Engineer: The target is bacterial small ribosomal subunit protein bS6: MRKYETIVITNPDLDKALRKTFFERVEEIIVQEGGVLIRFNDWGVKKLAYEIKKKVRGDYTLIDYCGAGAVVDEMERFFRIDDRALKFMTVLLEKEADMEAVQAEIEADQAKQVEKDRQAAAEEKKAAPDAAAEKAEVAEADASSTESTETSPDEEEAK

The starting minibinder is: GEEEEEERRRMLAELLRKADEVMRRAREGKPTKEPAEELYNMFKEFRRRFPDATEFLSSDEMIAIIDVILYFYPGGDFVLFDDDDQ

Predicted starting complex, target first:
Amino acid sequence: MRKYETIVITNPDLDKALRKTFFERVEEIIVQEGGVLIRFNDWGVKKLAYEIKKKVRGDYTLIDYCGAGAVVDEMERFFRIDDRALKFMTVLLEKEADMEAVQAEIEADQAKQVEKDRQAAAEEKKAAPDAAAEKAEVAEADASSTESTETSPDEEEAK
Amino acid sequence: GEEEEEERRRMLAELLRKADEVMRRAREGKPTKEPAEELYNMFKEFRRRFPDATEFLSSDEMIAIIDVILYFYPGGDFVLFDDDDQ
């Protein structure tokens, strides 16, 4: 199975949902064509490095994957017709990837994601006390004390 | 090792020099097709030689090289979509 990398530049102003469905479609294409997604590596929004025909910032993402040439053909076809993709470039890295090494790479990336999610959760706990306190006061009134819930008859909750 | 690290730096310097050539020719109104194609071929070779350098690849220098390829290489599908702001 061949190993590829594709660099895609997307519209930097996509909302989270549109960006999510774009890369979900990319993963679907890879899987439907019999390929294996290794990872998405977000480089973030970058200004154009050179002042020539380019007037736009872009959101750069590296896609590591394995598959036959059909995976690339369908992925690039999607990028050509979808307005969220601005530019793209694909490189064939290996003609015959070691799939055991690819699986190890996938597992290593998953372990990094778990650690990243754990760190983000820890930071969210530090930053979220204000937001959680705001909503938690309402929830705690409902869940932990019967007396607090009784005061909710005020009319402001009535639509 | 140190030997591979030095080769990586040498190849990156060559990529940067070629990207600068493309940019210089573009600013002078000279043809850019051949040097942009050469840059793309050099970039592919670099990526095949150093595939594990993913975090290095996101550096400002690599972004600059990629941008030059994406906007000046006419031999791939770019030419059909190489309008300003796509």

Analyst: Every structure and binding outcome here is predicted, not measured.

Engineer: What does R27I+Q86F do? Neither original binder residue keeps contact with the target.

Analyst: The variant scores level with the start, which remains the current lead. Neither replacement engages the target either.

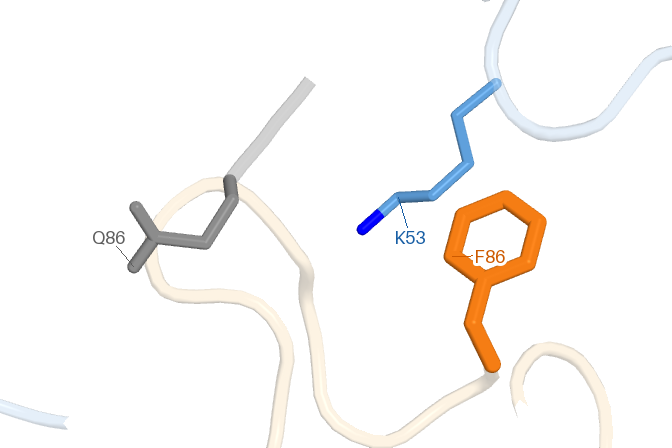
Q86F near target K53, with the old side chain gray, the new one orange and the target blue. These views use one predicted model apiece and draw its polar contacts as dashes; only those that persist from model to model count as bonds in the text.

Engineer: And L57A+D82E+D85L? Of these loop residues, only L57 touches the target, at W43.

Analyst: Predicted affinity is lower. The binder shifts, and both position 57 and its neighbor S58 leave W43. Uncovering that aromatic ring may be the cost, though the changes aren't separated.

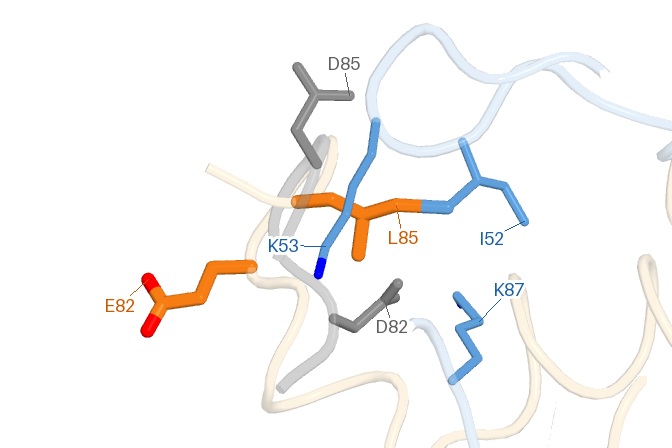
D82E and D85L with target I52, K53 and K87.

Engineer: In helix 1, M23 lies against target Y50 and I52. What about M23D?

Analyst: It scores above the start and becomes the current lead. D23 hydrogen-bonds to Y50. Binder A64 leaves that ring, but Y71 and F72 settle against it, and D67 meets target A49. The shorter, polar side chain may let helix 3 fit this target loop better.

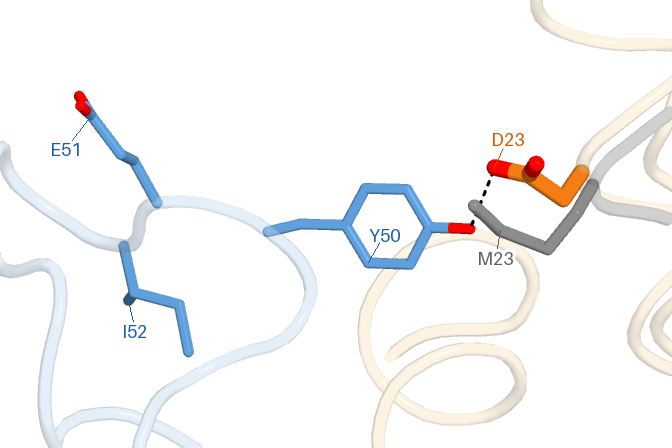
M23D with target Y50, E51 and I52.

Engineer: G76A+D77E+F81K alters the binder's tail. G76 grazes target E76 and F88, D77 forms a salt bridge with R80, and F81 has no lasting partner.

Analyst: Predicted affinity is higher, so all three carry forward. A76 rests on target M89. E77 lies against F88 and hydrogen-bonds to its backbone, while its own backbone bonds to R80. Either change could anchor the tail better; K81 stays free.

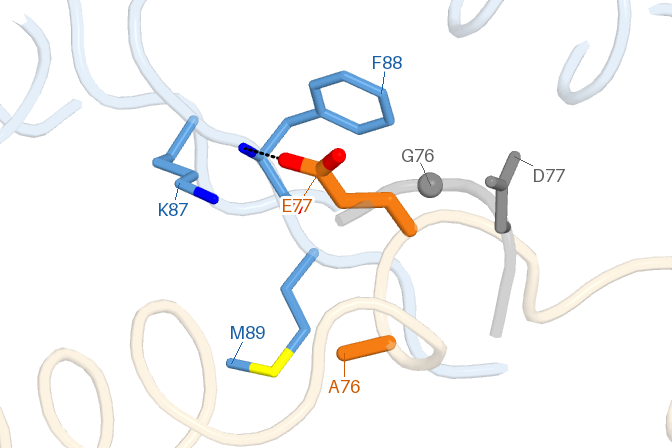
G76A and D77E with target K87, F88 and M89.

Engineer: How does L57R+I69W fare? L57 now touches target W43 and L62, and I69, in helix 3, touches M89.

Analyst: It scores far below the current lead. No reliable binding arrangement emerges, so contacts can't explain it. Added charge at a hydrophobic patch and excess bulk beside M89 are both plausible causes.

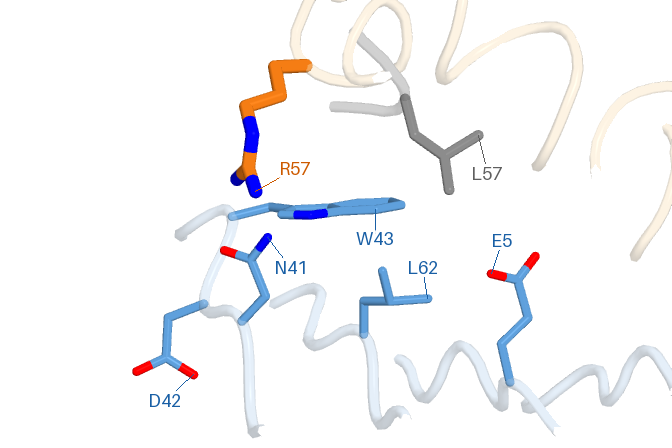
L57R overlaid on the earlier pose, with target E5, W43 and L62.

Engineer: What about S59L+Y71K in helix 3? S59 has no regular partner, and Y71 leans on target Y50.

Analyst: Predicted affinity is lower. K71 still reaches Y50. Binder L59, T54 and M62 replace L57 and S58 on target W43, and E55 pairs with target K112, but L70 loses target I9. These trades don't reveal which change hurts.

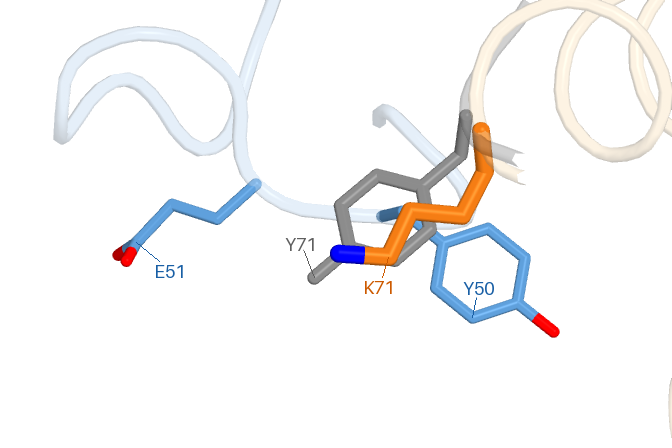
Y71K, from the paired changes, with target Y50 and E51.

Engineer: And Y71K alone, replacing that same ring against target Y50?

Analyst: Predicted affinity is about unchanged, and the current lead stays. Lysine's long carbon stem probably substitutes for the ring. Binder L70 loses target I9 here too, so that loss alone is unlikely to explain the previous drop.

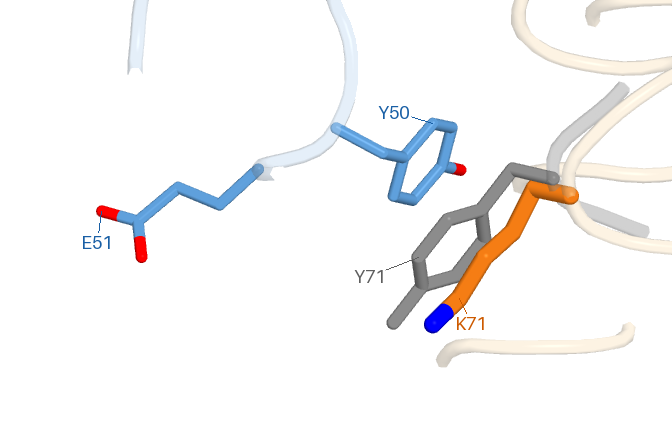
Y71K alone with target Y50 and E51.

Engineer: How about R8A+S59L? Neither R8, in helix 1, nor S59 holds the target.

Analyst: This scores above the current lead and replaces it. Binder L59 and T54 take over target W43 from L57 and S58, and D60 gains a salt bridge to target K46. Leucine plausibly suits that ring, but S59L also appears in a losing variant. Its effect may depend on context, or A8 may help without touching the target.

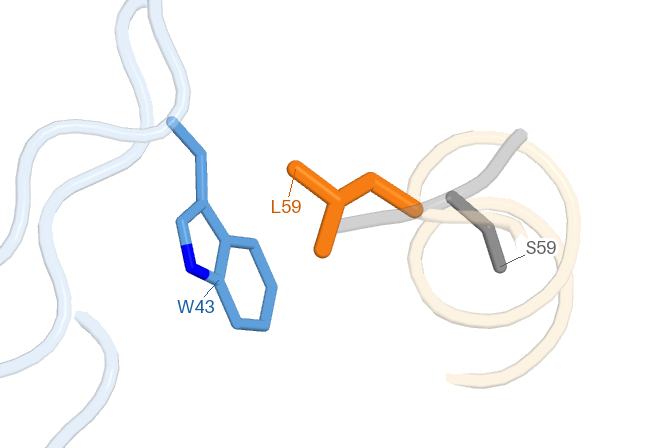
S59L with target W43.

Engineer: What happens with E77R, where the glutamate contacts target R80 and F88?

Analyst: Predicted affinity is far lower. R77 puts a positive charge beside R80, while binder F78 loses R80 and V79 loses target V72. Repulsion probably pushes the tail away.

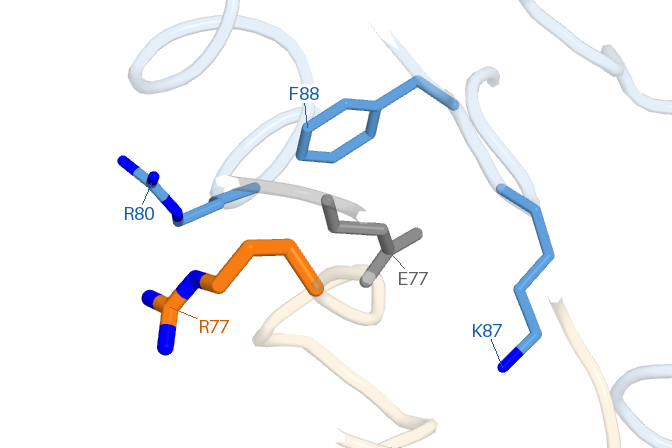
E77R with target R80, K87 and F88.

Engineer: And I63A+L80D? I63, in helix 3, sits against target W43, K46 and Y60, while L80 in the tail is unengaged.

Analyst: The variant scores above the current lead, and both changes are kept. A63 still touches W43 and Y60, binder D67 gains target L48, and D80 finds no partner. A smaller side chain may seat the helix better, though D80 could contribute indirectly.

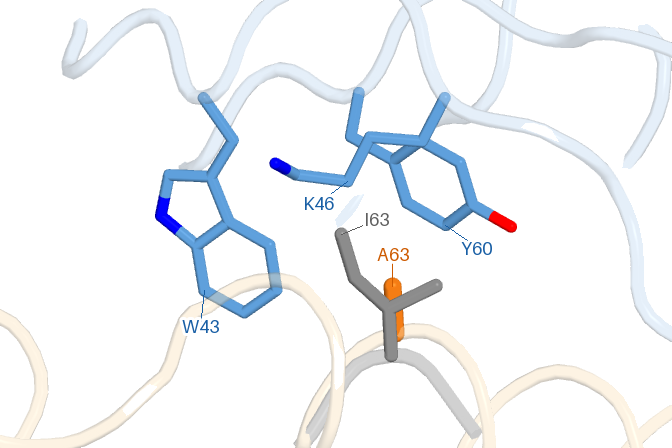
I63A with target W43, K46 and Y60.

Engineer: Consider R47E+L70V. R47, in helix 2, forms a salt bridge with target E5, and L70, in helix 3, touches K87.

Analyst: It scores far below the current lead. E47 now faces E5 with the same charge, and binder R48 loses its hydrogen bond to target L92. V70 keeps K87 and adds M89, so repulsion is the likelier cause, though valine may share the blame.

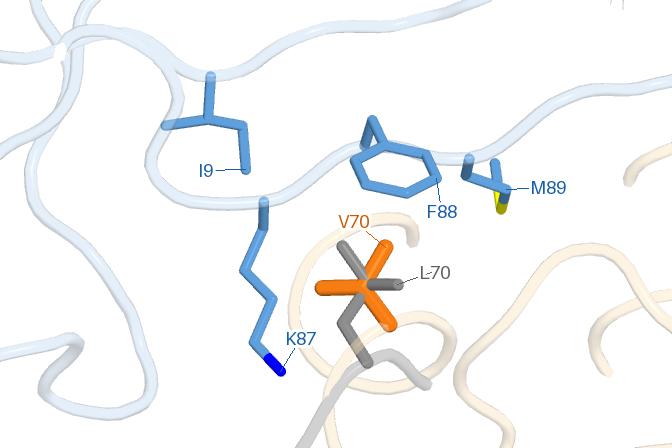
L70V with target I9, K87, F88 and M89.

Engineer: What of R47K+R48H+F72N? R47 pairs with target E5, R48 holds L93 and the backbone of L92, and F72 rests on Y50.

Analyst: Predicted affinity is much lower. K47 keeps the salt bridge without arginine's packing, H48 only brushes L93, and N72 trades ring packing for a hydrogen bond to Y50. Preserving charge at 47 seems insufficient when this much close contact disappears.

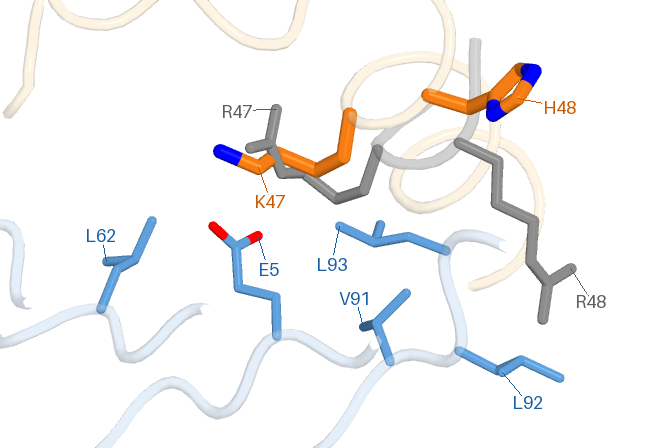
R47K and R48H with target E5, V91, L92 and L93.

Engineer: And D67H+I69M in helix 3? D67 nestles against target L48 and A49, hydrogen-bonding to Y60 and the A49 backbone. I69 touches target M89.

Analyst: That scores far below the current lead. M69 keeps M89. H67 spreads along target L48, A49, Y50 and I52 and bonds to the Y50 backbone, but the original hydrogen bonds vanish. A compact carboxylate probably fits better here, although the two changes aren't isolated.

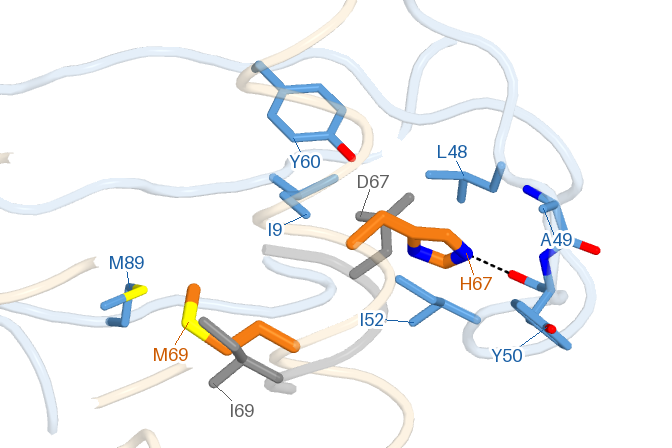
D67H and I69M with target L48, A49, Y50, Y60 and M89.

Engineer: What about E37K+F78G? E37, in helix 2, has no stable partner, and F78 in the tail lies on target R80.

Analyst: Predicted affinity is higher, making this the current lead. K37 stays unengaged, and G78 just skims the target around R80 and F88. Binder R48, L70 and E77 gain target V91, M89 and K87 respectively, while I66 and A76 leave M89. Glycine's flexibility may let the tail resettle, but the charge reversal at 37 could also matter.

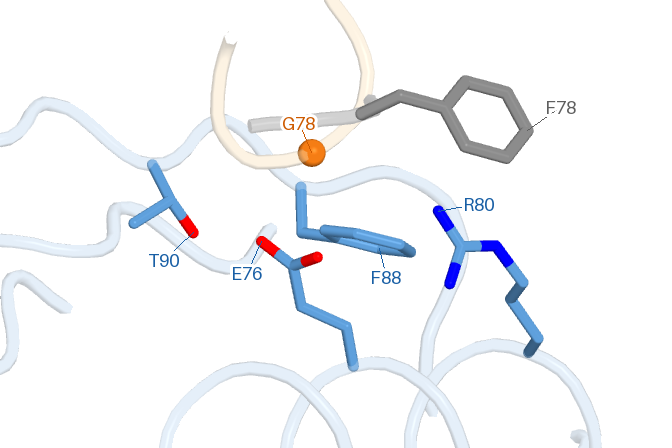
F78G with target E76, R80, F88 and T90.

Engineer: In the tail, D85 hydrogen-bonds through its backbone to target K95. What does D85A do?

Analyst: It scores about even with the current lead and isn't kept. The bond disappears, suggesting that it contributes little.

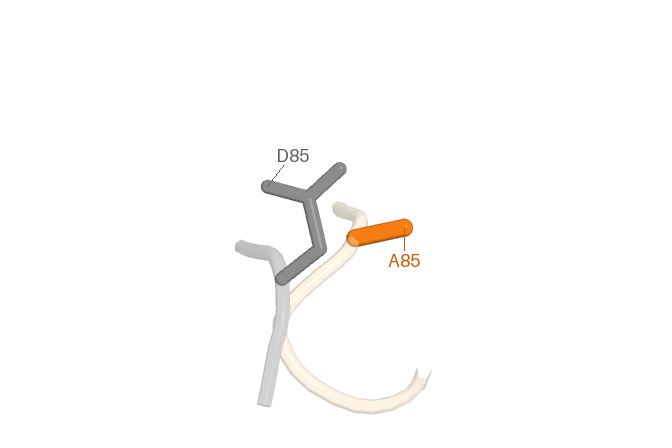
D85A, with no target residue near enough to draw.

Engineer: And L70V+F72L? L70 touches target K87 and M89, and F72 touches Y50.

Analyst: Predicted affinity is lower. V70 retains only K87, while L72 still meets Y50. Binder D67 and E77 lose their hydrogen bonds to target Y60 and F88. The smaller side chains may reseat helix 3 and disturb those bonds.

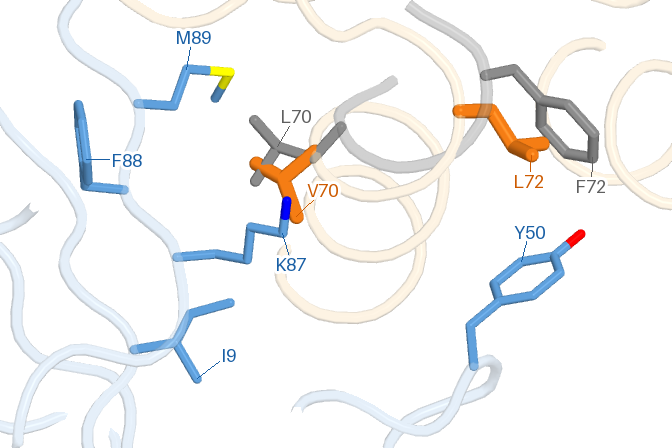
L70V and F72L with target Y50, K87, F88 and M89.

Engineer: Which design comes out best overall?

Analyst: The one carrying R8A+M23D+E37K+S59L+I63A+G76A+D77E+F78G+L80D+F81K. It scores far above the start, with a confidently predicted interface: GEEEEEEARRMLAELLRKADEVDRRAREGKPTKEPAKELYNMFKEFRRRFPDATEFLSLDEMAAIIDVILYFYPGAEGVDKDDDDQ

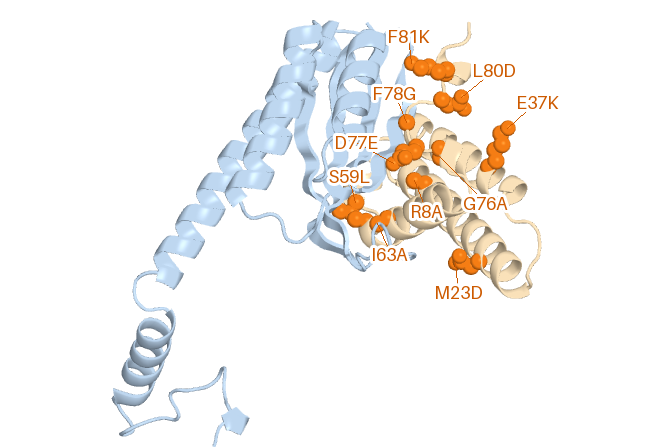
The final complex, with the target pale blue, the binder pale orange and changed side chains as orange spheres.

Engineer: So what does this target want from a binder?

Analyst: The predictions favor hydrophobic cover for its strands. Binder L59, M62, I66 and a small A63 surround target W43, while binder Y40, F43, I69 and L70 cover M89. Target Y50 takes a hydrogen bond from D23 and packing from F72 and position 71, where tyrosine or lysine serves.

They also favor well-placed polar groups: binder R47 against target E5, R48 at the L92 backbone, D67 between A49 and Y60, and E77 by F88, with glycine accepted next along the binder's tail.

They argue most clearly against positive charge near target R80, and probably against negative charge near E5. With less certainty, because the changes come in groups, they disfavor histidine at binder 48 or 67, tryptophan at 69, and smaller side chains at 70 and 72.